# Binding a mixed polar and hydrophobic site on MmarC7_1642

A binder that covers nonpolar side chains must also accommodate the charges and backbone groups around them, which lose water when it arrives. This site on the UPF0251 protein MmarC7_1642 from Methanococcus maripaludis poses that problem: leucine, valine, isoleucine and phenylalanine lie beside charged residues and exposed loops.

Target sequence: MKFRKGRPKIPRLISEEPQFKLFKPAGTPGTELESEVLTFEELESLRLVDYLNQPHEEAADAMGISRRVFWNILKSARKKVADALINGKMIDIGGGYYKIRECNYEDECQRGRNCRYGVSNCLTLKKDSE

The starting design is a 64-residue minibinder that meets the site with its first and third helices.

Starting sequence: GPEEELQRAASQAFAAFLEGRDKDEALAVLKRILEESGKISEEQKERLIRNFKKFLDEIEEDSS

Folding the sequences together gives this model.
């Protein structure tokens, strides 16, 4: 067993980078608004749990992190979104420490486009396009 | 608690819009979640709905 002083941060697995990265309320110039910065891994936590309704354990596994780390990310993400919506702040999506998820079910996968882990880099679908 | 319920409602509505890109569906999601909540005050529900509508309206305006 190896002990290390300090633990290196593990990149979080996400399905893809978002297409739109800035959201603001209508009627007020962005230069007058405070901003919440939502990291890409924070956004992924919302997608997995608050959109796809995955259990926390499955979502954490999909992101390649512990359940404790996942819960901290999800809690932070939810707080930032709520603060922005309630108090009229911008949501600016960017940053974080992440990798795009790769699928390891090349030859036996039956999930196709219904995959819960995200399909942007699905090797089965990419094989069909080559 | 009521703060956590409000946070979850807001995040579910935001996620529904981001992934589904349907303004009316996202607002319906928010209203349904708030209607089911017994812990969030009516004042907070109205404030969240009002402000979320502003976010949905800006996205449409920004298409120009």
């Amino acid at each position: 067993m190896k002990f290390r002083k300090g633990r290196p941060k593990i990149p979080r697995l996400i399905s893809e980078e978002p297409q739109f990265k800035l959201f603001k309320p209508a009627g007020t110039p962005g230069t007058e608004l405070e901003s919440e910065v939502l990291t890409f891994e924070e956004l992924e936590s919302l997608r997995l749990v608050d959109y796809l309704n995955q259990p926390h354990e499955e979502a954490a596994d999909a992101m390649g992190i512990s359940r404790r780390v996942f819960w901290n990310i999800l809690k932070s993400a939810r707080k930032k979104v709520a603060d922005a919506l309630i108090n009229g702040k911008m949501i600016d999506i960017g940053g974080g420490y992440y990798k795009i998820r790769e699928c390891n079910y090349e030859d036996e996968c039956q999930r196709g486009r219904n995959c819960r882990y995200g399909v942007s880099n699905c090797l089965t679908l990419k094989k069909d396009s080559e | 608690g009521p703060e956590e319920e409000l946070q979850r409602a807001a995040s579910q509505a935001f996620a529904a819009f981001l992934e589904g890109r349907d303004k009316d569906e996202a607002l319906a999601v928010l209203k349904r979640i708030l209607e089911e909540s017994g812990k969030i005050s009516e004042e907070q529900k109205e404030r969240l709905i009002r402000n979320f509508k502003k976010f949905l309206d800006e996205i449409e305006e920004d298409s120009s």

All structures and outcomes here are computed predictions, untested by experiment. Mutations refer to the binder, and each variant is compared with its parent, the best design so far.

## 1. S11->V, Q12->K, E19->M, K54->E

In helix 1, S11 hydrogen-bonds to target D50, Q12 touches the same aspartate, and E19 lies against target R47 and Y51. K54, in helix 3, meets target P25 and A26. The variant comes out behind in the prediction.

V11 trades the hydrogen bond for contact with target V81, while K12 forms a salt bridge to target D50 and a hydrogen bond to N53. M19 and E54 keep their predecessors' partners. Binder Q7 loses target R78 and K79, which may contribute, but no single cause is evident.

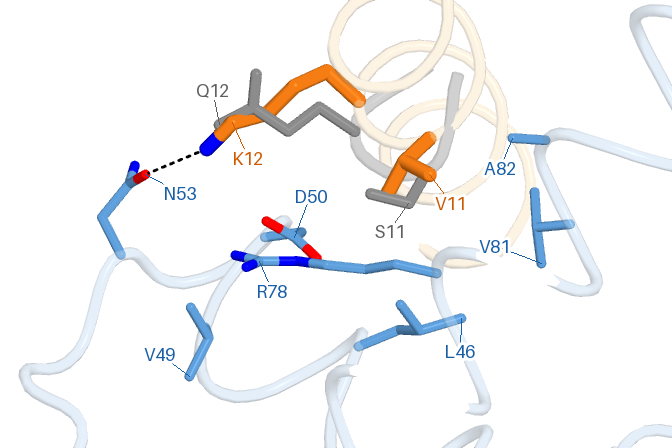
S11->V and Q12->K near target D50, N53, R78 and V81, with old side chains gray, new ones orange and target residues blue. In every panel, a dashed line is a polar contact in that particular model; a bond that most other predictions lack is treated as absent in the text.

## 2. S11->G, E58->A, E61->D

S11 contacts target D50 and R78, E58 pairs with target K24, and E61 has no steady partner. The predicted effect is about neutral, and the starting design remains the parent.

G11 only grazes the site, A58 rests on target A26, and D61 brushes it. Both the serine hydrogen bond and the glutamate salt bridge disappear, suggesting that neither is essential.

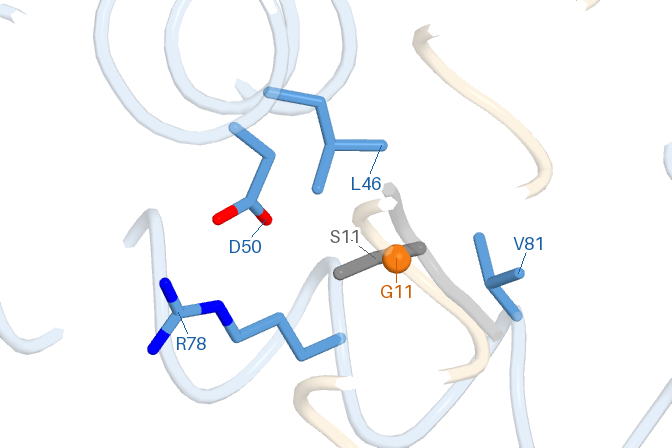
S11->G beside target L46, D50, R78 and V81.

## 3. Q12->R, A15->I, E19->A

Q12 and A15 both touch target D50, A15 also meets target Y51, and E19 lies against target R47 and Y51. These mutations are expected to enhance affinity, and all are carried forward.

I15 additionally reaches target L46 and R47, while binder F14 gains target L38 and L46. R12 stays on target D50, and A19 retains only Y51. Isoleucine plausibly fills nonpolar space that alanine leaves open, although its contribution is not isolated.

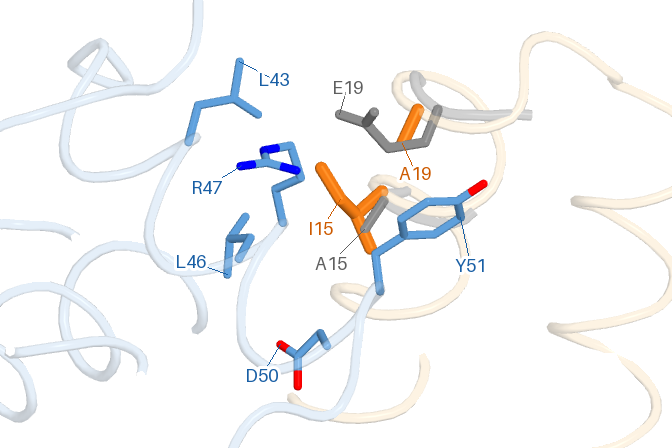
A15->I and E19->A with target L43, L46, R47, D50 and Y51.

## 4. S11->V, L18->Q, F55->N, E58->G

S11 bonds to target D50, L18 touches target F20, F55 covers target F23 through P25 and L85, and E58 pairs with target K24. The variant scores slightly above the parent and replaces it.

V11 reaches target V81, and Q18 hydrogen-bonds to the backbone of target F20 while touching L43. N55 gives up target L85, and G58 loses the salt bridge. Gains along helix 1 may narrowly outweigh these losses. V11 also appears in variant 1, so valine alone does not ensure an improvement.

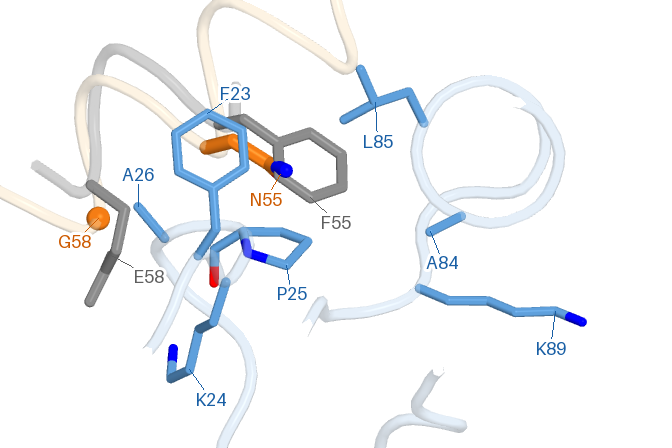
F55->N and E58->G alongside target F23, K24, P25, A26 and L85.

## 5. F14->V, F17->W, R21->H

F14 sits among target F23, L38, L43, L46, V81 and I91. F17 touches target F20 and F23, and the loop residue R21 hydrogen-bonds to target Q19. The predicted effect is strongly negative.

No reliable binding arrangement emerges, so new contacts cannot be assigned. Valine is probably too short to fill the phenylalanine's hydrophobic pocket, though the other mutations may share responsibility.

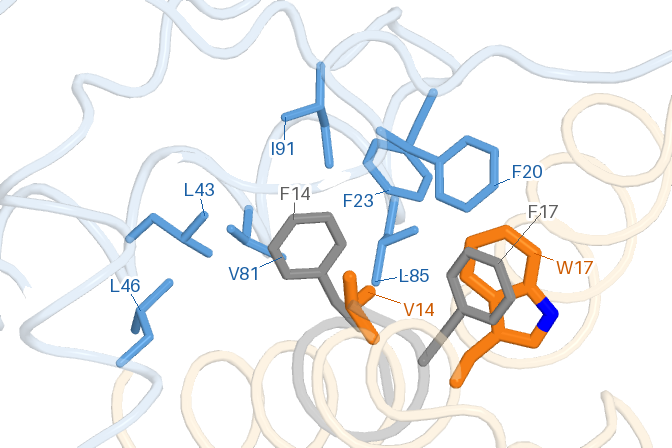
F14->V and F17->W with target F20, F23, L43, L46, V81 and I91.

## 6. Q7->T, G38->P, I59->A

Q7 touches target A82, I59 meets target F20 and F23, and G38 occupies a loop without steady target contact. This combination comes out ahead in the prediction and becomes the parent.

T7 adds target R78, A59 keeps target F23, and P38 stays off the interface. Binder R47 and N55 gain hydrogen bonds to the backbones of target I86 and F23, respectively. Smaller side chains may let the helices settle better, or proline may stiffen the loop.

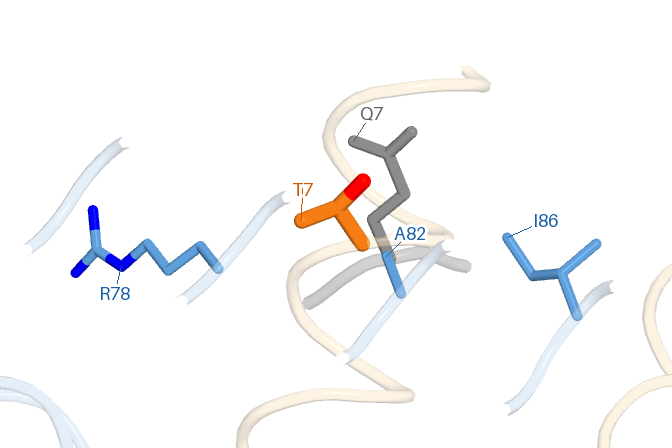
Q7->T next to target R78, A82 and I86.

## 7. A10->M, A16->L, N51->W, D57->F

A10 rests on target L85, and N51 hydrogen-bonds to the backbone of target L85 and I86. A16 and D57 skim target Y51 and A26, respectively. The variant scores far below the parent.

The binder cannot be placed with confidence. Tryptophan cannot reproduce the bonding of a compact amide, and methionine may crowd position 10. Either could disrupt the fit.

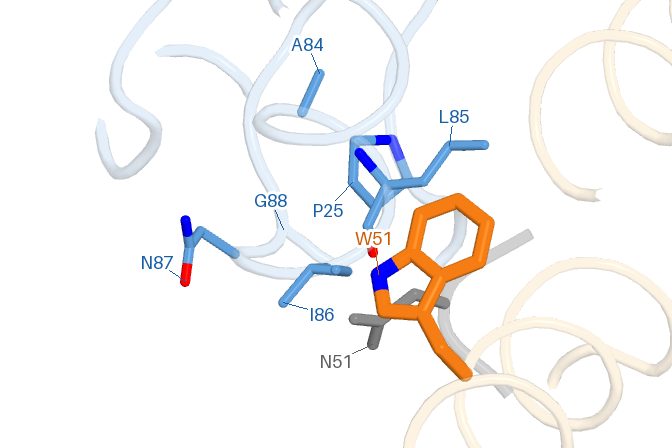
N51->W near target P25, L85, I86 and N87.

## 8. K54->L, N55->W, D57->V, A59->K

K54 touches target P25 and shares a backbone hydrogen bond with target A26, which D57 grazes. N55 bonds to the backbone of target F23, a residue A59 also touches. The mutations are expected to reduce affinity.

L54 preserves its backbone bond. W55 extends to target A84, L85 and I91 and bonds to the backbone of K89 instead of F23. Binder F52 and L56 both lose target F23, suggesting that the added bulk disturbs neighbouring contacts.

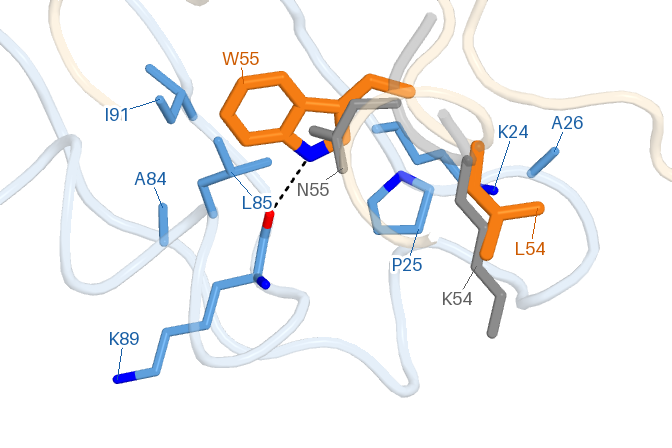
N55->W and K54->L with target P25, A26, L85, K89 and I91.

## 9. A10->K, A19->R, G20->W

All three original residues are small: A10 touches target L85, A19 meets target Y51, and G20 lies at that tyrosine's fringe. In the prediction, the variant falls far behind.

No dependable complex is obtained. Lysine at position 10 would bring bulk and charge against a hydrophobic surface, a plausible cost, though crowding at the helix end could also matter.

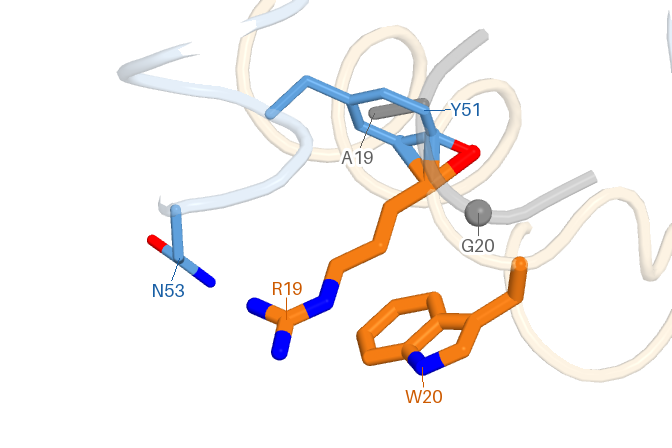
A19->R and G20->W near target Y51 and N53, with the parent superimposed on the new pose.

## 10. R12->L, I15->D, F17->M, N55->L

R12 forms a salt bridge with target D50, and I15 spans target L46, R47, D50 and Y51. F17 and N55 both engage target F23. A large reduction in affinity is expected.

L12 scarcely reaches target D50, and D15 retains only Y51. M17 and L55 still touch target F23, but the backbone bond is gone. Binder F14 loses target L38, L43 and L46. Removing a positive charge while adding a carboxylate near target D50 may push helix 1 out of place.

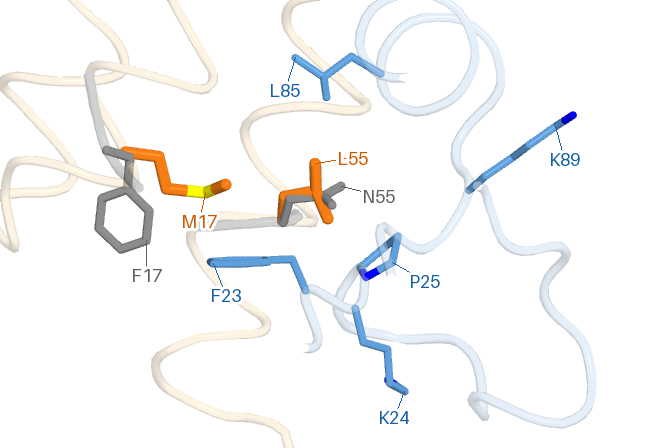
N55->L and F17->M beside target F23, K24, P25 and L85.

## 11. V11->N, R12->H, D57->F, A59->Q

V11 contacts target D50, R78 and V81, and R12 pairs with that aspartate. D57 skims target A26, while A59 touches target F23. The predicted effect is negative and large.

The binding geometry is too uncertain to interpret. Losing a nonpolar contact and the adjacent salt bridge is a possible cause, since histidine is mostly uncharged at neutral pH.

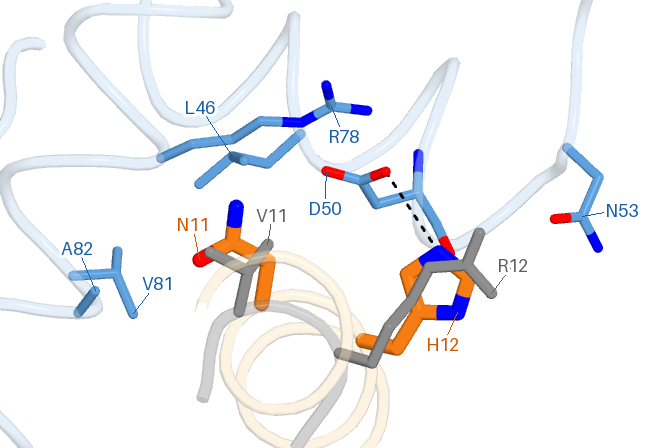
V11->N and R12->H with target D50, N53, R78 and V81.

## 12. A10->W, A19->W, L56->I

A10, A19 and L56 touch target L85, Y51 and F23, respectively. The result scores far below the parent.

W10 reaches target F23, V81, L85 and I91, W19 meets target E16 and R47, and I56 loses steady contact. The binder shifts, drawing V11 off target D50 and R78. Together with variants 7 and 9, this suggests that position 10 has little spare room, although none changes it alone.

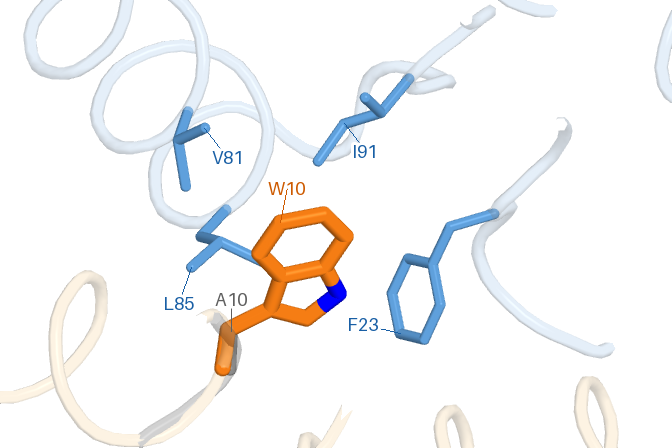
A10->W among target F23, V81, L85 and I91, with the parent overlaid on the new pose.

## 13. R21->P, K31->R, K54->A, E60->L

R21 touches target F20, and K54 meets target P25 and A26. Neither K31, in helix 2, nor E60 has a steady target partner. The prediction puts this variant behind.

P21 and A54 preserve those contacts, R31 stays clear, and L60 gains target F20. Elsewhere, binder R47 loses its bond to target I86, and F52 leaves target F23. These indirect losses may matter, as the mutated residues' own contacts do not explain the decline.

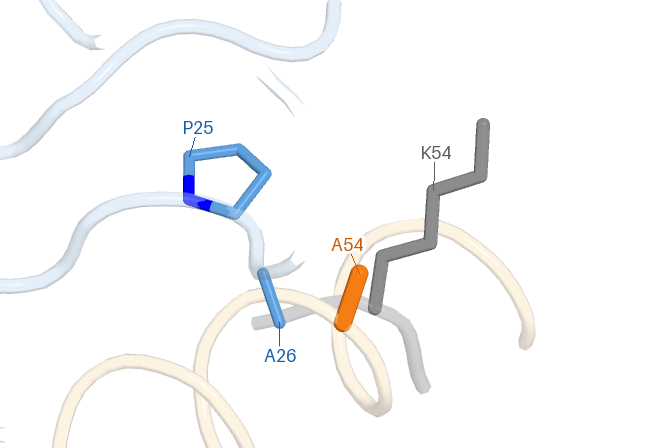
K54->A against target P25 and A26.

## 14. V11->S, F14->L, I15->L

V11 touches target D50, R78 and V81, F14 fills the hydrophobic pocket, and I15 spans target L46, R47, D50 and Y51. The mutations are expected to reduce affinity sharply.

L14 retains only target F23, S11 loses target R78 and V81, and L15 exchanges target L46 and D50 for L43. As in variant 5, a smaller aliphatic residue seems a poor substitute for the aromatic ring.

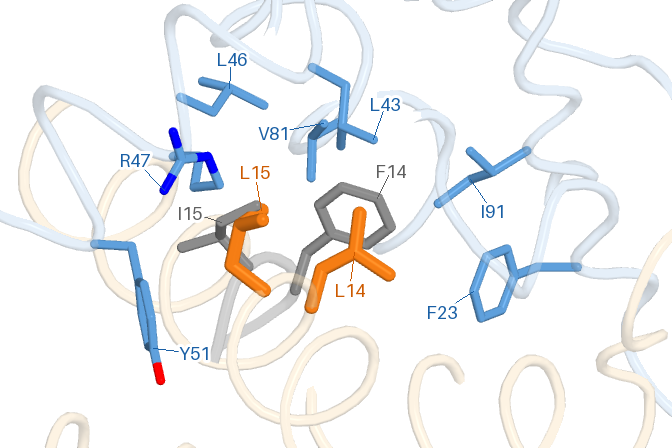
F14->L and I15->L with target F23, L43, L46, Y51, V81 and I91.

## What the predictions favor

The best design is variant 6, which also carries the mutations of variants 3 and 4. It scores far above the start, and its interface is predicted with confidence.

Final sequence: GPEEELTRAAVRAFIAFQAGRDKDEALAVLKRILEESPKISEEQKERLIRNFKKNLDGAEEDSS

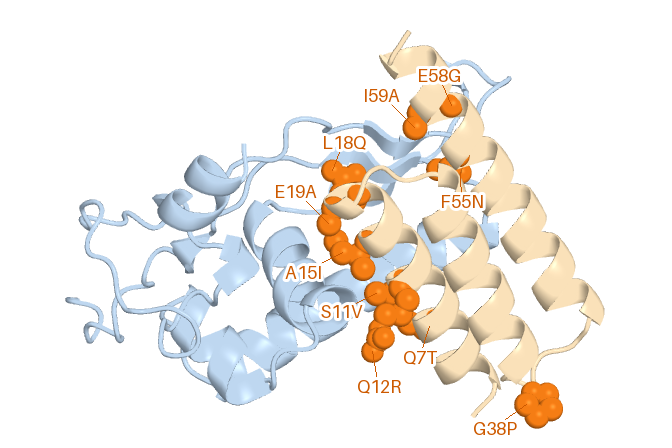
The final complex, with the target pale blue, the binder pale orange and side chains that differ from the start as orange spheres.

Because mutations occur in groups, preferences at single positions are inferences. On helix 1, the predictions favor an aromatic F14 in the target's hydrophobic pocket, flanked by branched, nonpolar V11 and I15. Around this core, a positive R12 complements target D50, F17 meets target F23, and Q18 bonds to the backbone of target F20.

On helix 3, they favor polar side chains that bond to target backbone, namely binder R47, N51 and N55, alongside hydrophobic L48, F52 and L56. The salt bridge from position 58 appears dispensable.

They disfavor shrinking F14, enlarging A10, placing an acid at position 15, removing the charge of R12, and putting tryptophan at 51 or 55. Added bulk appears useful only where it fills space without displacing neighbouring contacts.